# A nanobody against ribosomal protein bS20

The starting design is a nanobody that lays its CDR2 and neighbouring framework across the helices of small ribosomal subunit protein bS20, from the PVC group of bacteria, while CDR3 reaches a loop. All structures and outcomes here come from computation, not from measurement.

Target: MPNIKSAKKRLLTSEKSRQGNKSVKSRITTTRRKFISAVAGDDKTAADAAFGTFCSALDKGVKRGAIKKNNANRRKSRAAARLSSGFAA

Starting design: EVQLQASGGGLVQPGGSLRLSCAASGIDSSLYSMSWYRQAPGKQREVVATISTRGFPLYQDSVEGRFTISRDMAKNTVYLQMNSLKPEDTAVYFCNARSISPTRESYWGQGTQVTVSS

Structure prediction before any mutation:
């Protein structure tokens, strides 16, 4: 197996960390769009799955410092309320 | 025959307002999840706002706080009030009605053009 130089690995890891924070914010946006689309399509199974993915993306955003915890909690609460409202019956 | 008639589009300056209407016939829109989608040239159609049969709204991030979806049950009509319009809101807007039944049947209105330009 080829050897990995420690200094080169640290430099590449630093670049990945910067791009990882931008990727986390983009993932929050993408997962929210999928959730809203599933809700608009009245697809309970897809909406439940997309809710889980959206909440996970929010949690990661809080852990990375990309969004505040109160912001994430508010967005989760609104999404959960929409699920309760839109598929009852 | 089910019809959704979308109207209210037009040309408006940035910061202006428009109110889109989606008049339903052939269905009772209160039994449907109602949504507004938009499609800019060369872009995919995206959901802008949706309102549940119980009246709970949900919005895309880019329009939250500026757009309001609502229903008028007496007129069998759904509205999209669009305030603080921006050039990126320029698109053809479509309304959609989706049944909450297991078949999940849906209906689409004709588009109405919204153009935000100086």
């Amino acid at each position: 197996m080829p050897n990995i130089k420690s200094a080169k690995k640290r430099l590449l890891t630093s670049e990945k960390s910067r791009q990882g924070n931008k990727s986390v914010k983009s993932r929050i946006t993408t997962t929210r769009r999928k959730f809203i689309s599933a809700v608009a399509g009245d697809d309970k199974t897809a909406a439940d799955a997309a809710f889980g993915t959206f909440c996970s993306a929010l949690d990661k955003g809080v852990k990375r410092g990309a969004i505040k915890k109160n912001n994430a909690n508010r967005r989760k609460s609104r999404a959960a309320a929409r699920l309760s409202s839109g598929f009852a019956a | 025959e089910v019809q959704l008639q979308a109207s209210g589009g037009g040309l408006v300056q940035p910061g202006g307002s428009l109110r889109l209407s989606c008049a339903a016939s052939g269905i009772d829109s209160s039994l449907y999840s109602m949504s507004w989608y938009r499609q800019a040239p060369g872009k995919q159609r995206e959901v802008v706002a949706t309102i549940s049969t119980r009246g709970f709204p949900l919005y895309q991030d880019s329009v939250e706080g500026r757009f309001t979806i609502s229903r008028d049950m007496a007129k069998n009509t759904v509205y999209l009030q669009m305030n603080s319009l921006k050039p990126e809101d320029t698109a053809v807007y479509f309304c959609n009605a989706r049944s909450i039944s297991p078949t999940r049947e849906s209906y689409w209105g004709q588009g109405t053009q919204v153009t935000v330009s100086s």

Numbering is sequential along each chain, not by an antibody scheme. Binder V47, T50, F56 and L58 cover a patch that includes target I36, A40, A81 and R82. Binder D61 and E64 form salt bridges with target R32, while binder R98, I100 and R104 gather around target D42. Each trial mutates the template, meaning the best design so far.

## CDR2 and CDR3 on the helices and loop

Q: Does the S52E+F56I variant still hold onto the target as well as before?

A: No, it is predicted to hold on far less well. In the template, binder S52 hydrogen-bonds to target S85, and binder F56 lies against target A81, R82 and S85. The variant cannot be placed reliably. A bulkier, charged residue at 52 or a β-branched one at 56 may fit poorly against this helix.

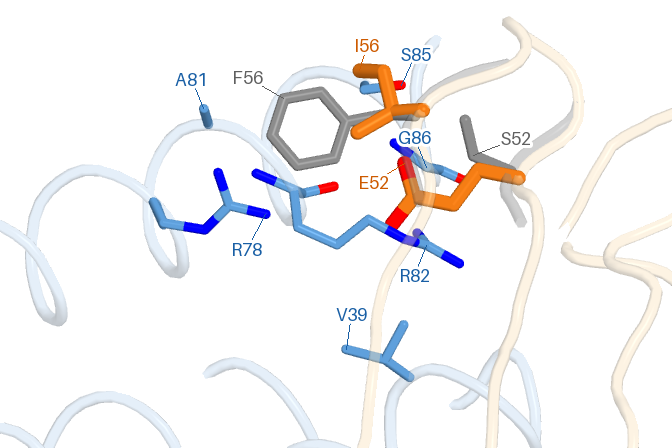
S52E+F56I overlaid on the template's pose near target A81, R82 and S85, with old side chains gray, new ones orange and target residues blue. Throughout, dashed lines are the polar contacts of just the one model drawn; the description keeps to bonds found in a majority of the models.

Q: Does L58A+R98Q do anything to binding at all?

A: Yes, it greatly weakens predicted binding. Binder L58 normally nestles against target F35, I36 and R82, and binder R98 hydrogen-bonds to the backbone of target G41. No dependable binding mode emerges, perhaps because alanine buries less surface and glutamine lacks arginine's reach and charge.

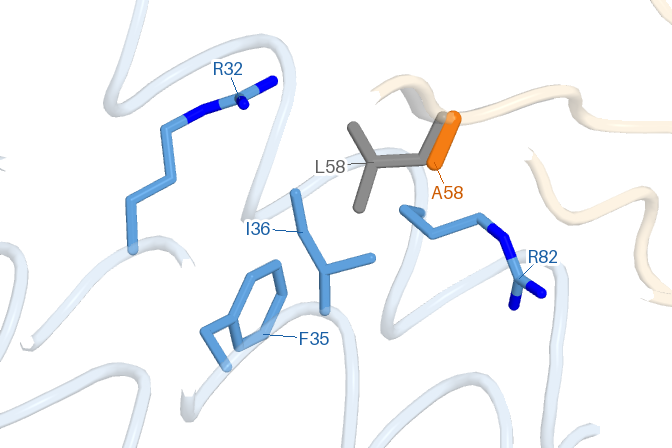
L58A overlaid on the template's pose, beside target F35, I36 and R82.

## CDR1 and neighbouring CDR2

Q: Is there any binding benefit from L31I+Y32N?

A: Yes, a predicted benefit. Neither original residue touches the target consistently, nor does I31, but binder N32 hydrogen-bonds to target D42, as binder S33 now does too. A small amide may suit that carboxylate, although neither mutation is tested alone. Both enter the template.

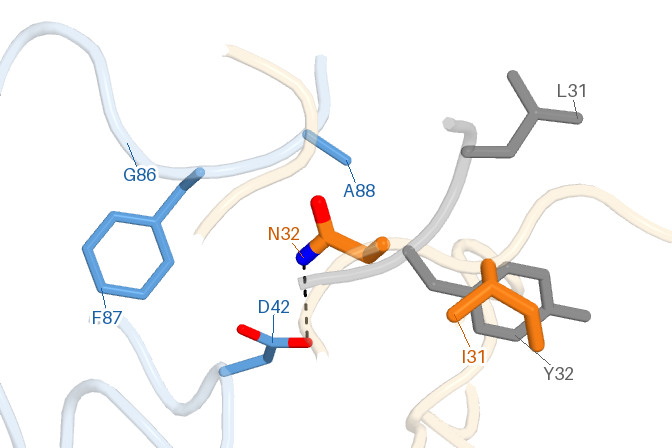
L31I+Y32N with target D42, G86, F87 and A88.

Q: Is binding gained or reduced with S52Q+F56W?

A: Sharply reduced, by prediction. Binder S52 only grazes target R82 and G86, while binder F56 rests on target A81 and R82. Both replacements are larger, so crowding is plausible, but there is no trustworthy variant structure to confirm it.

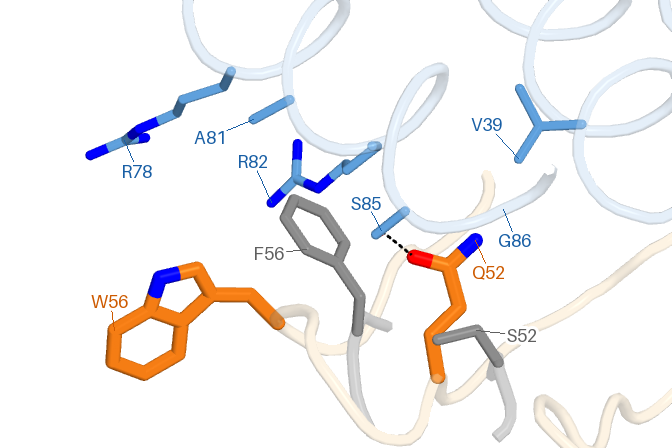
S52Q+F56W with target A81, R82, S85 and G86.

Q: Does S33A+T50F keep the template's grip?

A: Yes, and the modelled grip is better still. Binder A33 gives up serine's hydrogen bonds to target A40 and D42. Where binder T50 touches only target A40, however, F50 spans V39, A40 and G86, suggesting that the ring fills a largely nonpolar space. Binder N32 also switches from target D42 to the backbone of G86 and A88. Credit belongs to the pair, and both are carried forward.

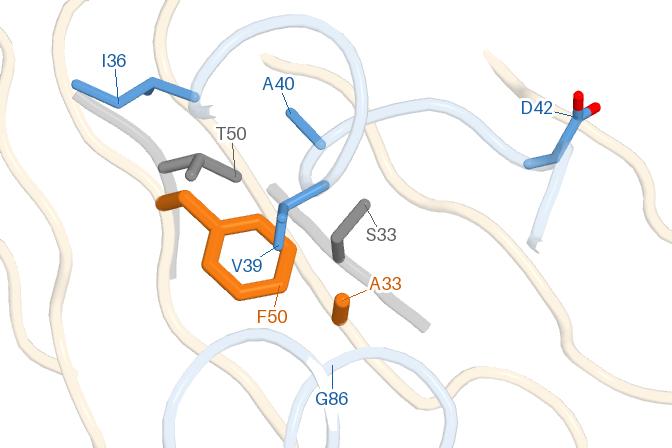
S33A+T50F with target V39, A40, D42 and G86.

## The centre and rim of the interface

Q: Does F50R+R98N have any effect on binding?

A: Yes, computed binding is much weaker. In this template, binder R98 hydrogen-bonds to the backbone of target V39, A40, G41 and G86, linking two stretches of the chain. The variant finds no convincing position. Asparagine is probably too short for that link, and R50 brings charge to the patch that F50 covers.

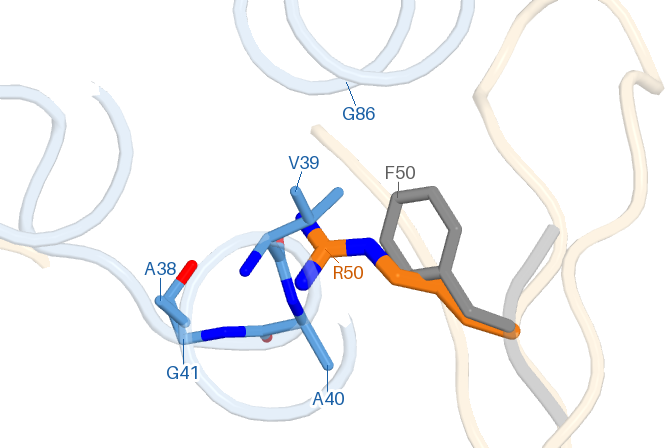
F50R overlaid on the template's pose, near target V39, A40 and G86.

Q: Does binding benefit from R54E+S106N?

A: No, the pair is a predicted liability. Binder residue 54 only brushes target S85 before and after. Binder N106 turns a faint touch on target D42 into a hydrogen bond, and binder S52 gains one to target S85. These contacts do not explain the decline.

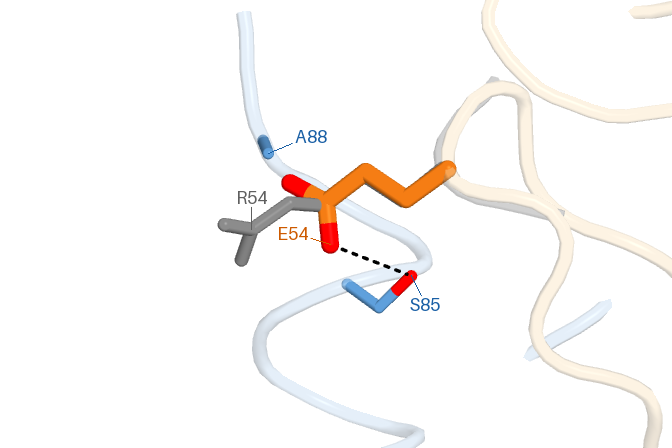
R54E with target S85 and A88.

Q: Is binding gained or lost with S52H+F56I?

A: Much is lost in the prediction. Binder H52 presses against target S85, G86 and A88 and bonds to the backbone there, where serine makes only light contact. Meanwhile, binder I56 loses phenylalanine's packing on target S85, and binder N32 and R98 lose their bonds to target G86 and G41, respectively. Histidine may make its contacts at its neighbours' expense.

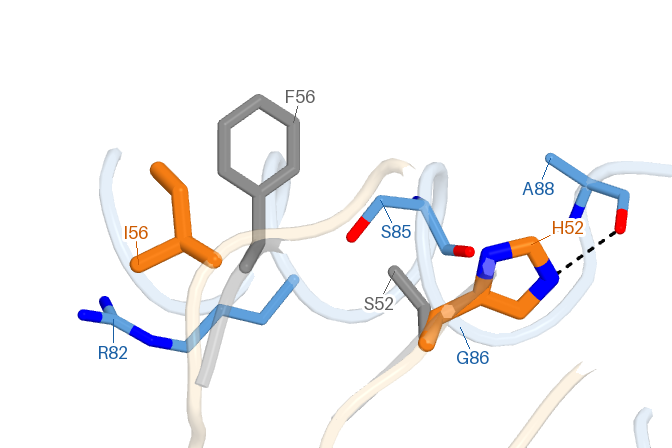
S52H+F56I with target R82, S85, G86 and A88.

Q: Does the F50R+R104A variant hold on as well as the template?

A: No, it is expected to hold on far more weakly. The mutations remove the binder's ring from target V39, A40 and G86, along with the arginine that leans on target D42. The resulting placement is uncertain. R50 now appears in two large losses, which suggests that charge is unwelcome there.

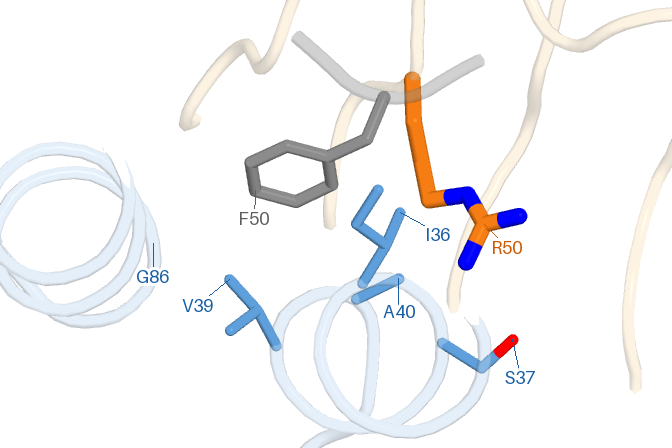
F50R with target V39, A40 and G86.

## CDR3 and the strand beside target R82

Q: Does R98H+I100Q change binding at all?

A: Yes, it weakens modelled binding severely, leaving no reliable pose. Binder I100 only skims target A89, whereas binder R98 has a network of backbone bonds and lies against target G41 and F87. Histidine's shorter reach is therefore the likelier cause.

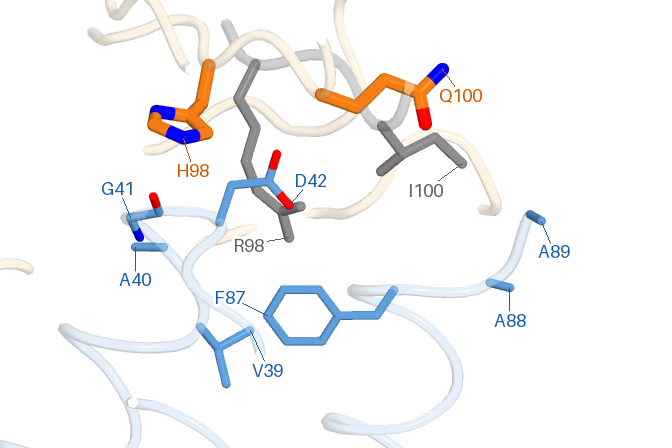
R98H+I100Q with target V39, G41, F87 and A89.

Q: Does P57N+L58Y offer any binding advantage?

A: None; it is a large predicted liability. Binder N57 loses proline's backbone hydrogen bond to target R82. Binder Y58 keeps leucine's contacts with target V39 and R82 and bonds to the R82 backbone, but both it and binder Q60 come off target I36. The new bond may not repay the lost packing, and proline's rigidity may also matter.

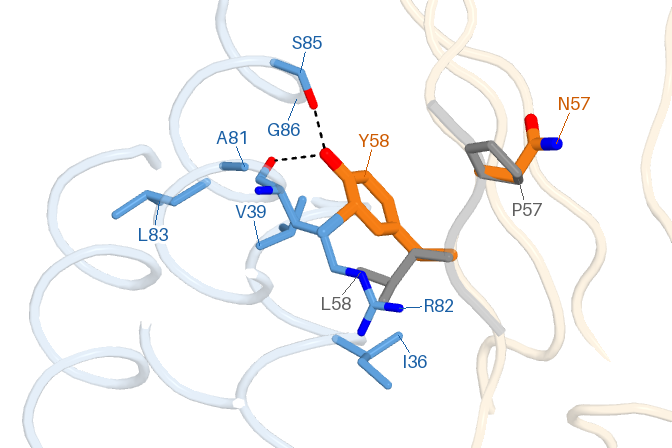
P57N+L58Y with target I36, V39 and R82.

Q: Does binding rise or fall with R98G+S106R?

A: Predicted binding falls steeply. Glycine removes the side chain through which binder R98 grips the target backbone. Binder S106 sits at the fringe of target D42, so arginine there could in principle form a salt bridge, but the variant settles into no clear arrangement.

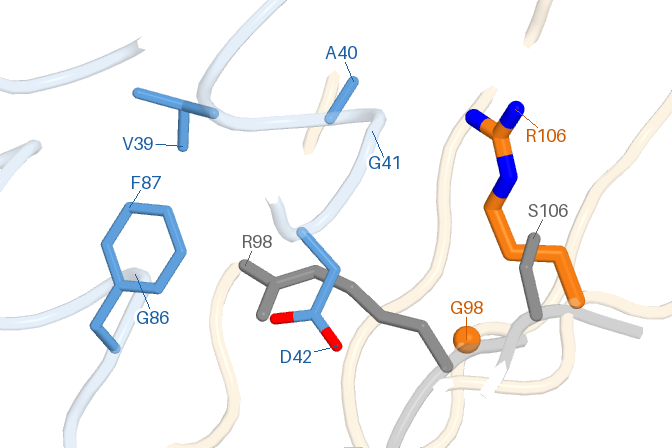
R98G+S106R with target G41, D42, G86 and F87.

Q: Is the target held as firmly after F56L+R98L?

A: No, the computed hold is far weaker, and the new contacts cannot be assigned. Binder F56 gives up the ring that rests on target S85. Leucine's side chain cannot donate hydrogen bonds, so nonpolar bulk is probably no substitute for binder R98.

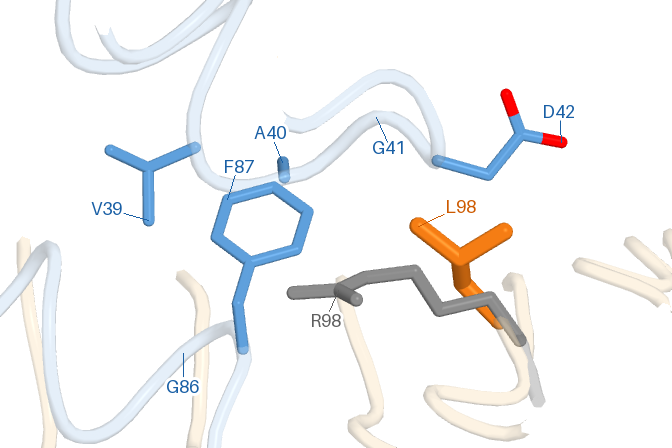
R98L overlaid on the template's pose, near target V39, G41, G86 and F87.

## Around the target's C-terminal stretch

Q: Does F50S+R104G make any difference to binding?

A: Yes, it is predicted to weaken it greatly. Binder S50 trades the ring's packing on target V39, A40 and G86 for a hydrogen bond to R82. Binder G104 likewise trades packing on target D42 for a backbone bond, and binder L58 leaves target V39. The polar gains seem too small to replace the buried surface.

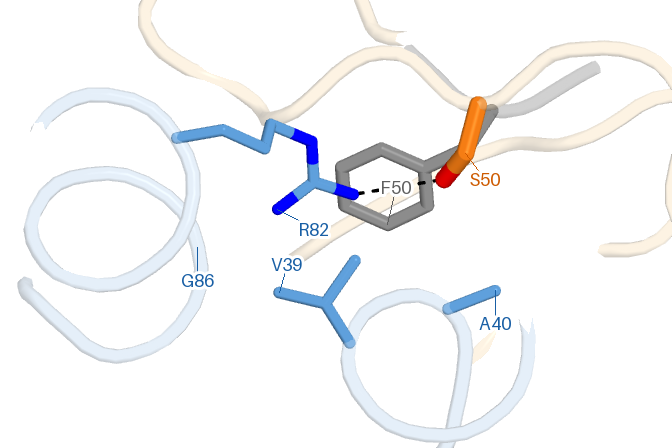
F50S with target V39, A40, R82 and G86.

Q: Is there a binding benefit from N32K+S35H?

A: None; the predicted cost is large. Binder N32 bonds to the backbone of target G86 and A88, and binder S35 just reaches target A40. Added charge at 32 or added bulk at 35 could disturb the fit, but the variant's position is too uncertain to tell.

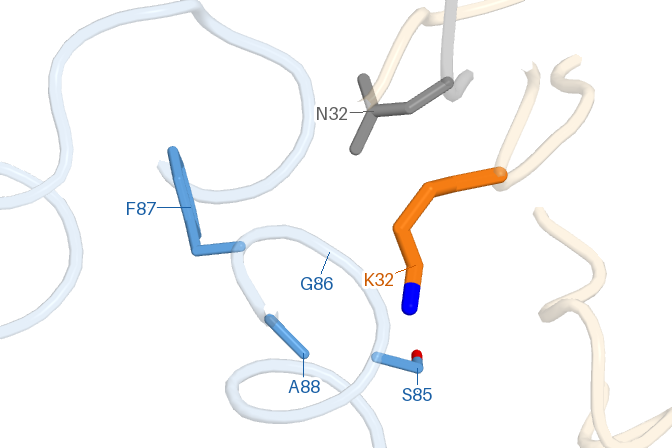
N32K with target S85, G86, F87 and A88.

Q: Is binding gained or reduced with N32F+F56M?

A: Gained, according to the prediction. Binder F32 gives up asparagine's hydrogen bonds and makes no lasting contact. Binder M56 lies on target A81 and R82, where F56 rests on S85. Binder S52 now bonds to target S85, and binder I100 meets target A88. Flexible methionine may let the loop settle better, although an indirect effect of F32 is also possible. Both mutations are kept.

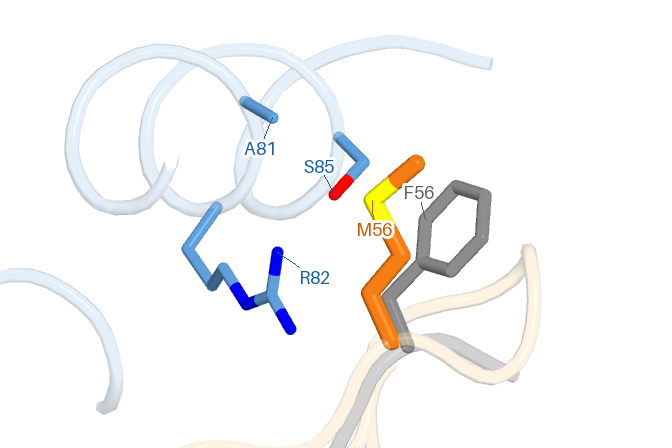
F56M with target A81, R82 and S85.

## The whole interface

The best design carries L31I+Y32F+S33A+T50F+F56M and is predicted to bind far better than the start, with a confidently modelled interface.

Final design: EVQLQASGGGLVQPGGSLRLSCAASGIDSSIFAMSWYRQAPGKQREVVAFISTRGMPLYQDSVEGRFTISRDMAKNTVYLQMNSLKPEDTAVYFCNARSISPTRESYWGQGTQVTVSS

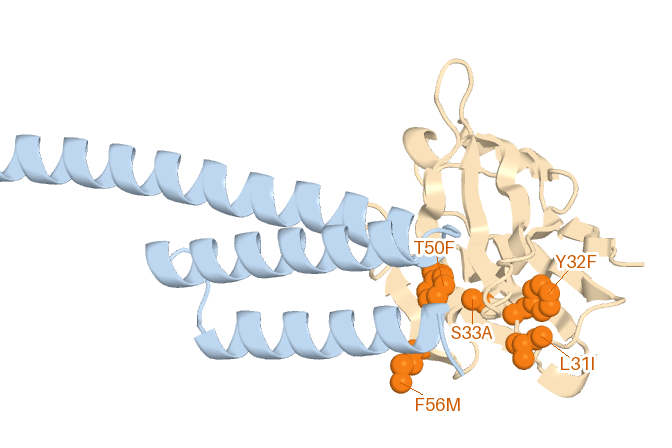
The final complex, with the target pale blue, the binder pale orange and side chains that differ from the start as orange spheres.

Because the mutations come in pairs, preferences at single positions are inferences. The predictions favor a nonpolar centre, with binder F50 over target V39 and A40, and binder L58, beside P57, against target I36 and R82. They also favor binder R98, whose long side chain bonds to the backbone of target V39, G41 and G86. Along the target's A81–S85 stretch, they prefer a small serine at binder 52 and methionine at 56. Binder D61 and E64 keep their salt bridges to target R32, though neither is tested, and hydrogen bonds from binder 32 appear dispensable.

The predictions argue against replacing binder R98, putting a charged or small polar residue at 50, enlarging 52, or trading away packing at 58 or 104. On this target, an added hydrogen bond seems a poor exchange for a disturbed central fit.